The site on this lysozyme target posed a mixed chemical problem. A helix presented greasy side chains among charged ones, while a neighbouring strand exposed backbone groups able to form hydrogen bonds. A binder had to cover the nonpolar surface while compensating polar groups for the water they lost.

The target sequence: MTIDLKHITVAFDYASGDIADIKRCLECLYQTAEGTCPLDREFGLNTDFVGMPIDVAKSQFAVEIIDKTDRYEPRATVKDINFSFNEDGQLQAEVVITNV

The starting antibody Fv: VH: EVQLVESGGGLVQPGGSLRLSCAASGFIFSEEYMNWVRQAPGKGLEWVGEIESKEDGGTTHYAESVKGRFTISRDDSKNSLYLQMNSLKTEDTAVYYCARRHKLLIDGAPYFNFEDPWGQGTTVTVSS VL: DIVMTQTPLSLSVTPGQPASISCKSSQSLVDEYGFTYLNWVLQKPGQSPQRLIYEASLRSSGVPDRFSGSGSGTDFTLKISRVEAEDVGVYYCMQDLGLPTFGQGTKLEIK

Backbone model:
Amino acid sequence: MTIDLKHITVAFDYASGDIADIKRCLECLYQTAEGTCPLDREFGLNTDFVGMPIDVAKSQFAVEIIDKTDRYEPRATVKDINFSFNEDGQLQAEVVITNV
Amino acid sequence: EVQLVESGGGLVQPGGSLRLSCAASGFIFSEEYMNWVRQAPGKGLEWVGEIESKEDGGTTHYAESVKGRFTISRDDSKNSLYLQMNSLKTEDTAVYYCARRHKLLIDGAPYFNFEDPWGQGTTVTVSS
Amino acid sequence: DIVMTQTPLSLSVTPGQPASISCKSSQSLVDEYGFTYLNWVLQKPGQSPQRLIYEASLRSSGVPDRFSGSGSGTDFTLKISRVEAEDVGVYYCMQDLGLPTFGQGTKLEIK
């Protein structure tokens, strides 16, 4: 099983004010593989899920997204994560956020 | 940066009362379930109780050892969690930690997860 | 209440050697959706507790890969493949399927 980080998307369940900056920050965070940012090697998502069963991979991704959101975009709370597959059979995700 | 800071600990006589606070920052406090966990000197961790998020009704749950004596409350406008302890006993002597628990949906199924960090703890000593 | 039983309660390990801690629950920790509510928590000397493992086998962010969790249902194991000096502390298993409860703790020391 492979994952398509570039197609992790962010939706907002509730938003007041301008969410464009928060959305851009989260998409950058979620679409970056951890260890590929020279200025912060913890930035991005850990992708060591390759080869795991799909249910385990979903859970590990979900908690990784929560942990990294807390660290890098504390203005946002993760409410839902909805998984799907693209045309190439890669795992994709939509992350649903509540903004304060 | 997520932070939880407990305060209000101290020395109190048996039968007395004490109110602990936990100040939260770096996350959306109102969306989280908040918990108290304690540790008696030289002993293991013991869960004390939980208050649910405002969205889920703010319901409280308690360990049997403290039920009827302790009350958990929250003030979302101040990002604060409270523990009111009444009728204190010597066995309530402990370091008290606060910790959060997050609820999320994964493909529509609810999942709950205790999150780091915990607070640094505040010490309650119940002694005559 | 779900009872959590840890063995051993104390462990003395030569640096570089493996360590293994067992945790048994009085009932299954798997919910109706298939999530397993077993966590491993480490309390280092003088520090607050920190989560090592969630959902029985998944490492928290920043936890070295020498830590691994396994098991299902009622029997769980935490393994450290090569113990280091920084691993000293008390290890707790904890369930939060029901009202949270902890094992007794396993104190890990360096021999």

All structures and binding outcomes here were computed, and none was tested by experiment. Numbering runs sequentially along each chain, and antibody residues are marked heavy or light. Each candidate was built on the reference, meaning the best design so far, and compared with it.

## Candidate 1: heavy Asp107

Heavy D107M replaced a CDR-H3 aspartate that formed a salt bridge with target Lys58, hydrogen-bonded to the target backbone at Ile81 and Phe83, and rested against Phe83. Predicted binding was far weaker than in the reference. No reliable pose emerged, but methionine could not have kept the charge pairing.

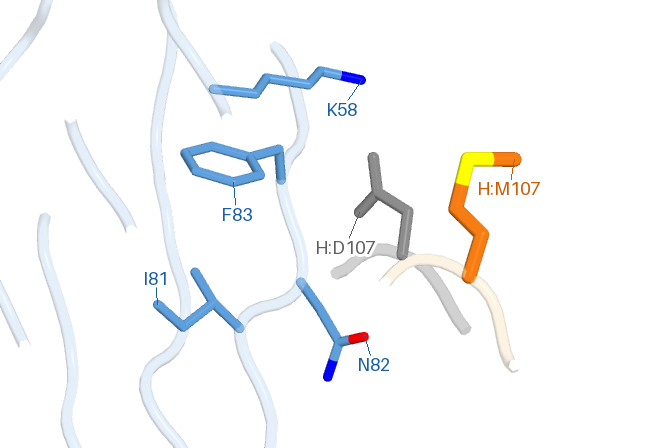
Heavy D107M overlaid on the reference pose, with the old side chain gray, the new one orange, and target Lys58, Ile81, Asn82 and Phe83 blue. These views use one predicted model apiece and draw its polar contacts as dashes; some don't hold up in repeat predictions, and the text doesn't count them.

## Candidate 2: heavy Asp107

Heavy D107S swapped the same partner of target Lys58 for a small polar residue. This antibody was expected to bind less strongly. Serine kept the hydrogen bonds but lost the salt bridge and the packing against target Phe83, suggesting that hydrogen bonding was only part of the aspartate's job.

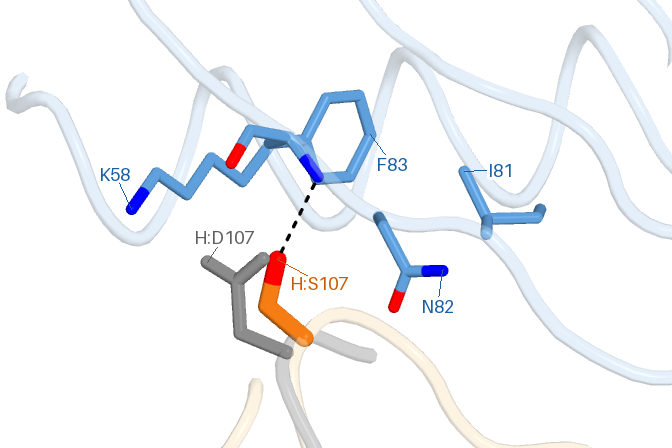
Heavy D107S beside target Lys58, Ile81 and Phe83.

## Candidate 3: heavy Tyr111, light Ser61

Heavy Y111R replaced a ring lying against target Val63, and light S61D a serine grazing target Glu64, Asp67, Lys68 and Arg71. Together they left computed affinity far lower, with no dependable pose. Lost packing or acid repulsion could have been responsible.

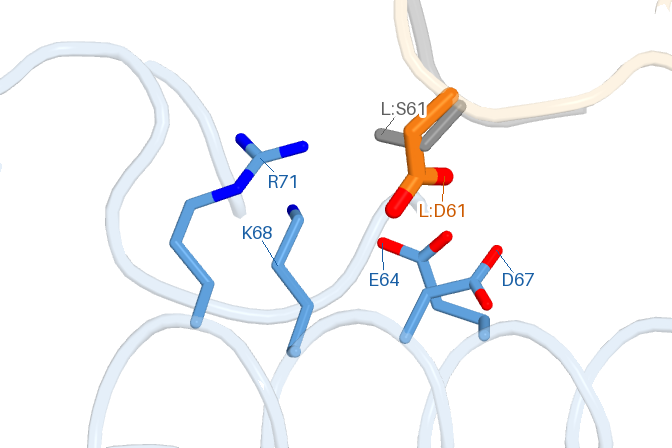
Light S61D overlaid near target Glu64, Asp67, Lys68 and Arg71.

## Candidate 4: heavy Asp107, light Leu58

Heavy D107G removed the side chain paired with target Lys58, while light L58S shortened a CDR-L2 leucine touching target Ser59 and Gln60. Modelled association deteriorated sharply. The geometry was uncertain, and the missing salt bridge was only one possible cause.

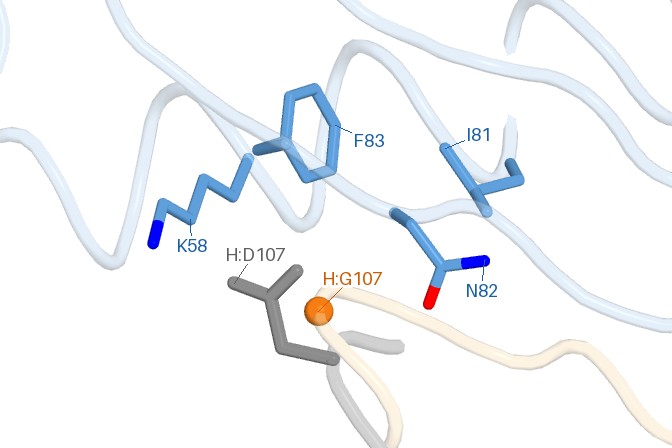
Heavy D107G overlaid near target Lys58, Ile81 and Phe83.

## Candidate 5: light Leu58

Light L58Y put an aromatic ring where leucine had met target Ser59 and Gln60. Complex formation was predicted to be about unaffected. Tyrosine leaned on target Val63 and Asp67 instead, apparently an even trade, and the reference kept its leucine.

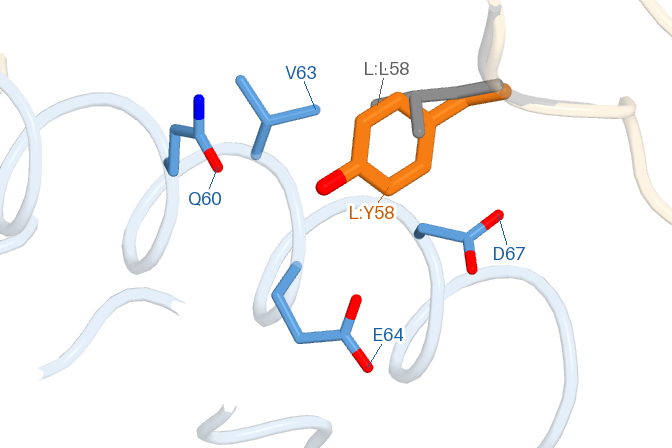
Light L58Y with target Gln60, Val63, Glu64 and Asp67.

## Candidate 6: heavy Gly26 and Ile106

Heavy G26L enlarged a glycine brushing target Asp70 and Pro74, and heavy I106E replaced an isoleucine nestled against target Ala62 and Phe83. The modelled interaction was much weaker than the reference's. No trustworthy pose resulted. Placing charge against nonpolar surface plausibly hurt, though neither replacement was tested alone.

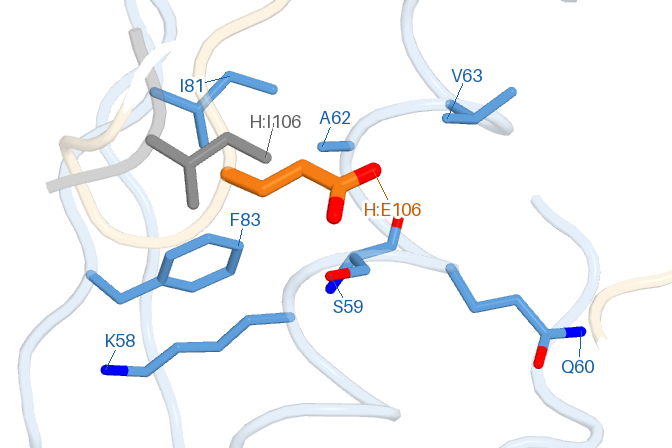
Heavy I106E overlaid near target Lys58, Ala62 and Phe83.

## Candidate 7: light Leu58

Light L58D exchanged the leucine against target Ser59 and Gln60 for an acid. So edited, the antibody was predicted to bind less strongly. The aspartate sat near target Asp67, the pose shifted, and heavy Glu55 lost its salt bridge to target Lys79. Since neutral tyrosine had been tolerated, repulsion was a likely cause.

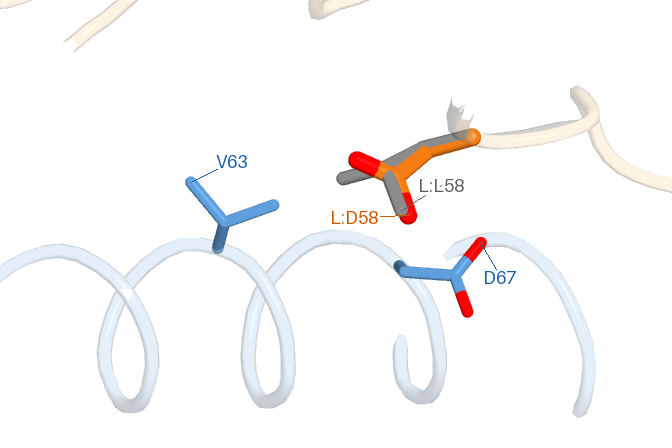
Light L58D with target Val63 and Asp67.

## Candidate 8: heavy Ile28 and Asp107

Heavy I28L reshaped a CDR-H1 contact with target Ala76, Thr77 and Val100, while heavy D107L replaced the acid facing target Lys58. Computed affinity ended up far lower. The complex could not be placed reliably, though the result fitted the earlier losses of that aspartate.

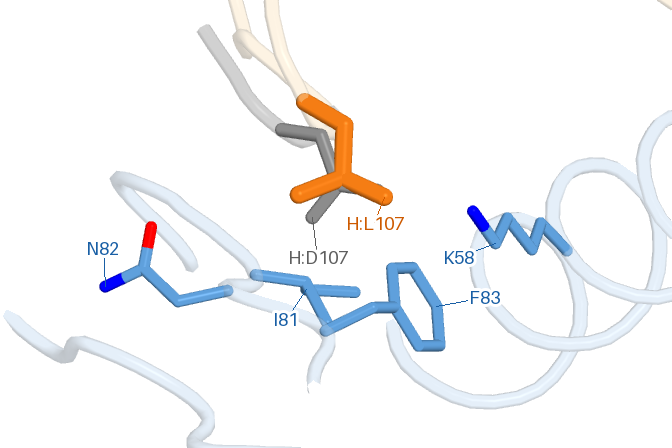
Heavy D107L with target Lys58, Ile81 and Phe83.

## Candidate 9: heavy Asp107, light Tyr54

Heavy D107W and light Y54W put tryptophans in place of the partner of target Lys58 and a framework tyrosine touching target Val63. Predicted association worsened greatly, without a credible pose. Lost charge and added bulk were both plausible explanations.

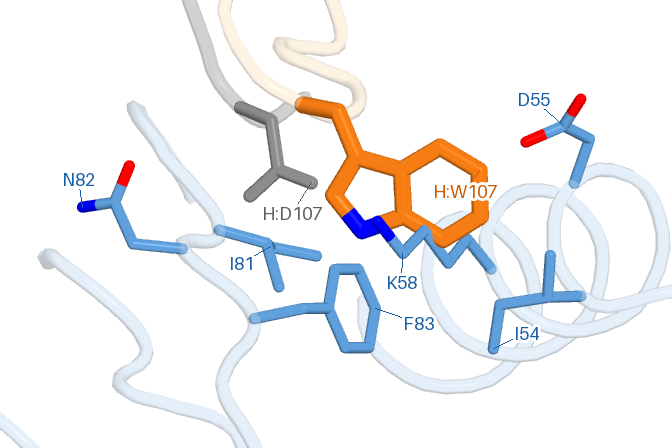
Heavy D107W overlaid near target Ile54, Asp55, Lys58 and Phe83.

## Candidate 10: heavy Gly108

Heavy G108L added a side chain to a CDR-H3 glycine that only skimmed target Asn82. It was predicted to strongly disfavor complex formation. No firm pose showed why, but the loop may have needed glycine's small size or unusual backbone angles.

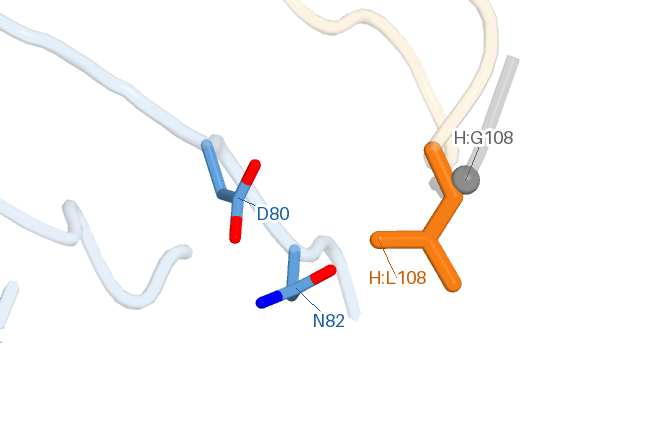
Heavy G108L overlaid near target Asp80 and Asn82.

## Candidate 11: heavy Glu115

Heavy E115F replaced a CDR-H3 glutamate lying near target Asp67 and Asp70. In this variant, predicted binding was far stronger, and it became the reference. Phenylalanine settled against target Val63, Ile66 and Asp67. Elsewhere, heavy Ile28 reached target Arg75, and heavy Ile106 traded target Phe83 for Lys58. The replacement probably both relieved repulsion between acids and covered nonpolar surface on the helix.

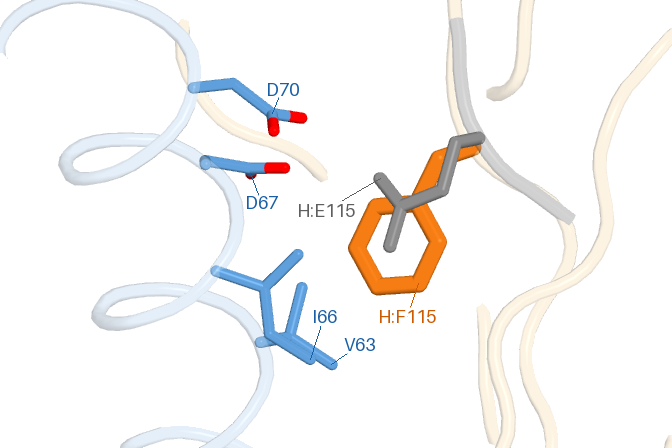
Heavy E115F with target Val63, Ile66, Asp67 and Asp70.

## Candidate 12: heavy Gly108

Heavy G108Q gave the glycine beside target Asn82 a polar side chain. The antibody was expected to bind far less strongly than the new reference, and its pose was unresolved. With leucine and glutamine both costly, space or loop shape seemed more important than polarity.

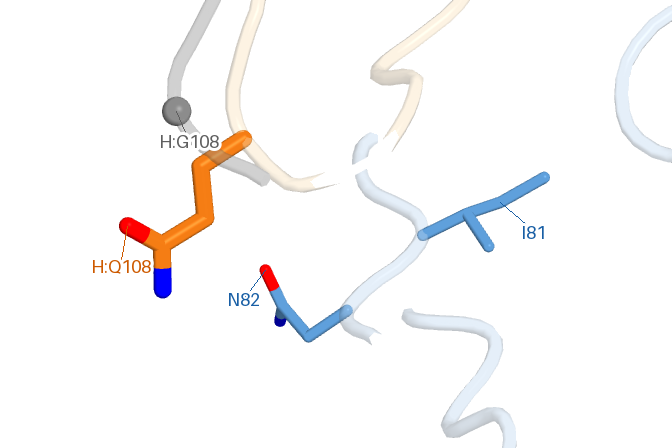
Heavy G108Q overlaid near target Ile81 and Asn82.

## Candidate 13: light Glu55

Light E55H replaced a CDR-L2 glutamate hydrogen-bonded to target Ser59. It left modelled affinity much lower. Histidine merely grazed target Val63, and heavy Phe115 lost contact with target Val63 and Asp67. The hydrogen bond may have helped seat the antibody on the helix.

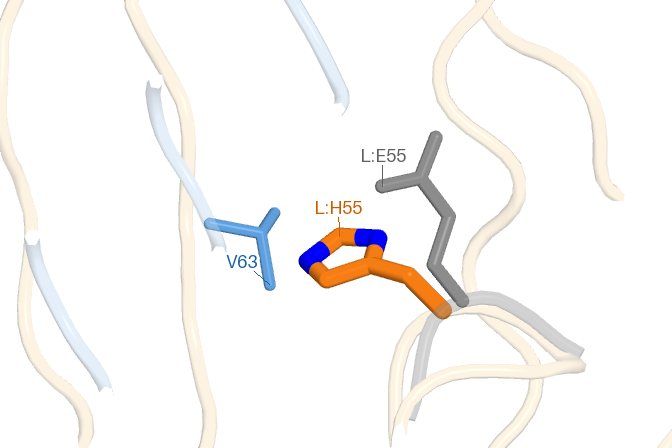
Light E55H with target Val63.

## Candidate 14: light Glu55

Light E55G removed the side chain bonded to target Ser59 altogether. Computed association deteriorated steeply. Glycine made no lasting contact, the antibody shifted, and heavy Glu55 parted from target Lys79. Histidine's bulk alone therefore seemed a poorer explanation than the hydrogen bond both variants lacked.

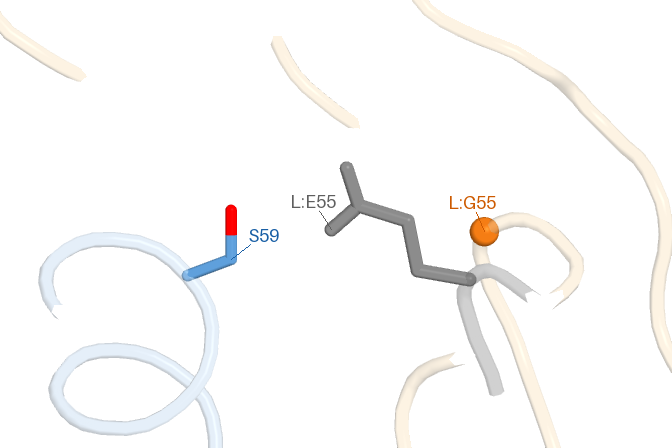
Light E55G with target Ser59.

## Candidate 15: heavy Arg100 and Leu104

Heavy R100L replaced an arginine salt-bridged to target Asp70, and heavy L104D a leucine pressed against target Ile66 and Ile81. The pair was predicted to heavily disfavor complex formation. No convincing pose remained, and either the broken charge pair or an acid in greasy surroundings could have explained it.

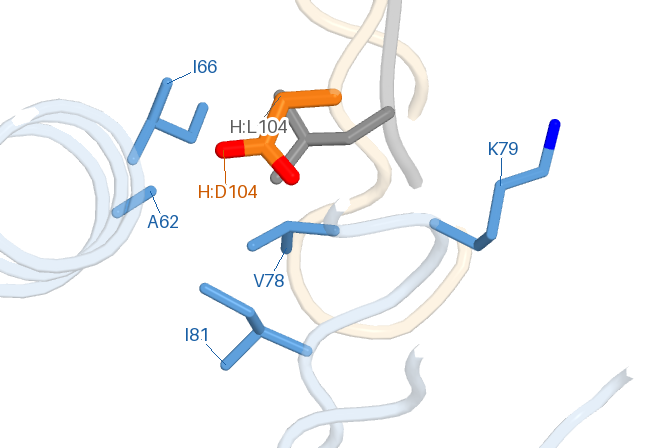
Heavy L104D overlaid near target Ala62, Ile66, Val78 and Ile81.

## Candidate 16: heavy Arg100

Heavy R100Y changed only the arginine paired with target Asp70. Modelled binding was far weaker than in the reference. Tyrosine found no stable partner, the pose moved, and heavy Val2 also lost target Asp70. The salt bridge had probably served as an anchor.

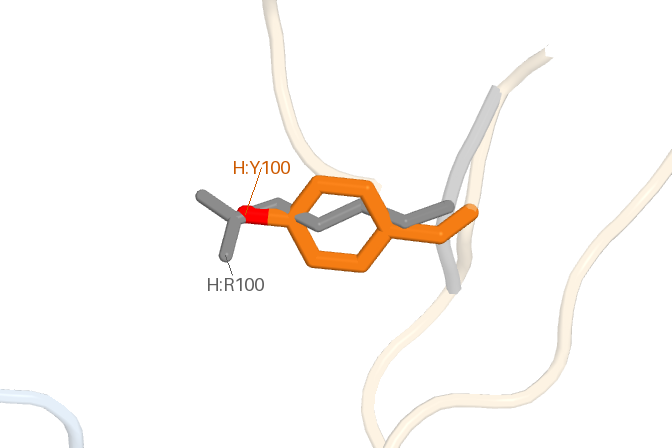
Heavy R100Y, with no target residue close enough to draw.

## Candidate 17: heavy Ile28

Heavy I28N replaced an isoleucine that now touched target Arg75, Ala76, Asn99 and Val100. The antibody was predicted to bind about as strongly, and the reference stood. Asparagine hydrogen-bonded to target Thr77 and the Arg75 backbone while still touching Val100, so polar bonds apparently offset lost packing.

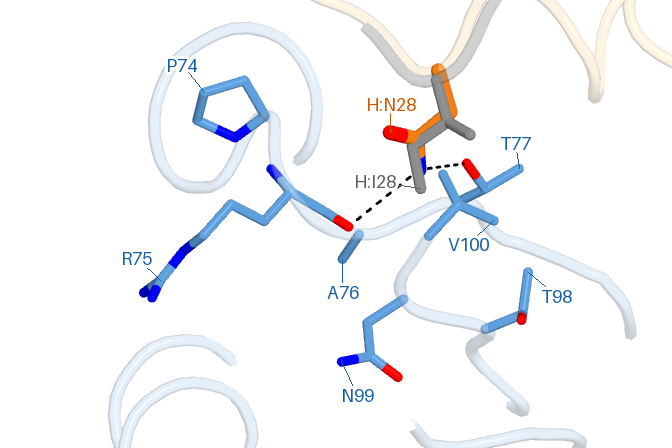
Heavy I28N with target Arg75, Ala76, Thr77 and Val100.

## Candidate 18: light Phe35 and Tyr37

Light F35Y and Y37W altered two CDR-L1 rings, the first barely reaching target Ser59 and the second lacking any consistent target contact. Together they left predicted affinity higher, and both were kept. Neither new ring gained a contact. Heavy Asn113 met target Ile66, but heavy Phe115 lost its helix packing and heavy Asp116 approached the like-charged target Asp67. These contacts did not explain the gain.

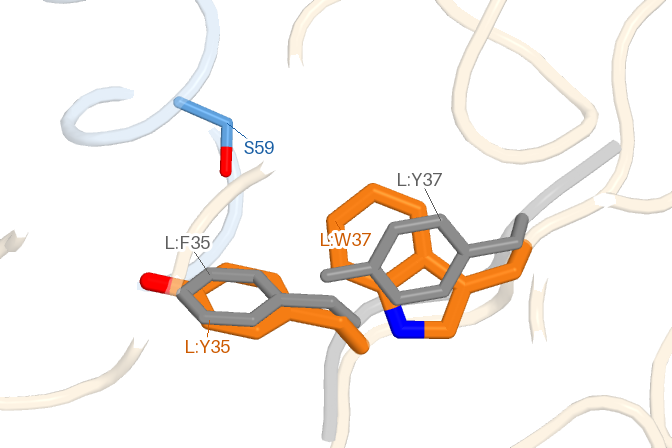
Light F35Y and Y37W with target Ser59.

## What the predictions favored

Candidate 18 was the best design overall. It carried heavy E115F with light F35Y and Y37W, and its predicted binding was far better than that of the starting antibody.

The final sequence: VH: EVQLVESGGGLVQPGGSLRLSCAASGFIFSEEYMNWVRQAPGKGLEWVGEIESKEDGGTTHYAESVKGRFTISRDDSKNSLYLQMNSLKTEDTAVYYCARRHKLLIDGAPYFNFFDPWGQGTTVTVSS VL: DIVMTQTPLSLSVTPGQPASISCKSSQSLVDEYGYTWLNWVLQKPGQSPQRLIYEASLRSSGVPDRFSGSGSGTDFTLKISRVEAEDVGVYYCMQDLGLPTFGQGTKLEIK

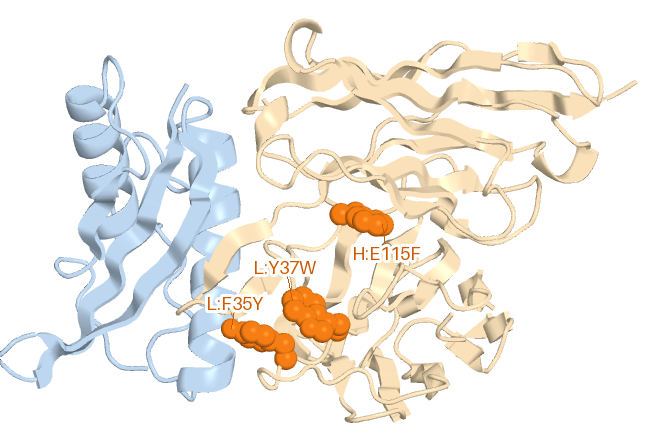
The final complex, with the target pale blue, the antibody pale orange, and heavy E115F, light F35Y and light Y37W as orange spheres.

The predictions favored a CDR-H3 that bridged the target's strand and helix. Heavy His102, Leu105 and Asp107 hydrogen-bonded to the strand's backbone, while heavy Leu104, Ile106 and Tyr111 and light Tyr54 laid nonpolar or aromatic side chains over target Ala62, Val63 and Ile66. Around that core, the preferred polar partners were aspartate at heavy 107 for target Lys58, arginine at heavy 100 for target Asp70, and glutamate at light 55 for target Ser59.

Phenylalanine was favored over glutamate at heavy 115, perhaps mostly for removing a charge, since its packing did not persist. Light Tyr35 and Trp37 were favored as a pair, while heavy 28 tolerated asparagine and light 58 tolerated tyrosine. The predictions argued against giving up the polar anchors, adding bulk at heavy Gly108, or facing target Asp67 with an acid at light 58 or heavy 115.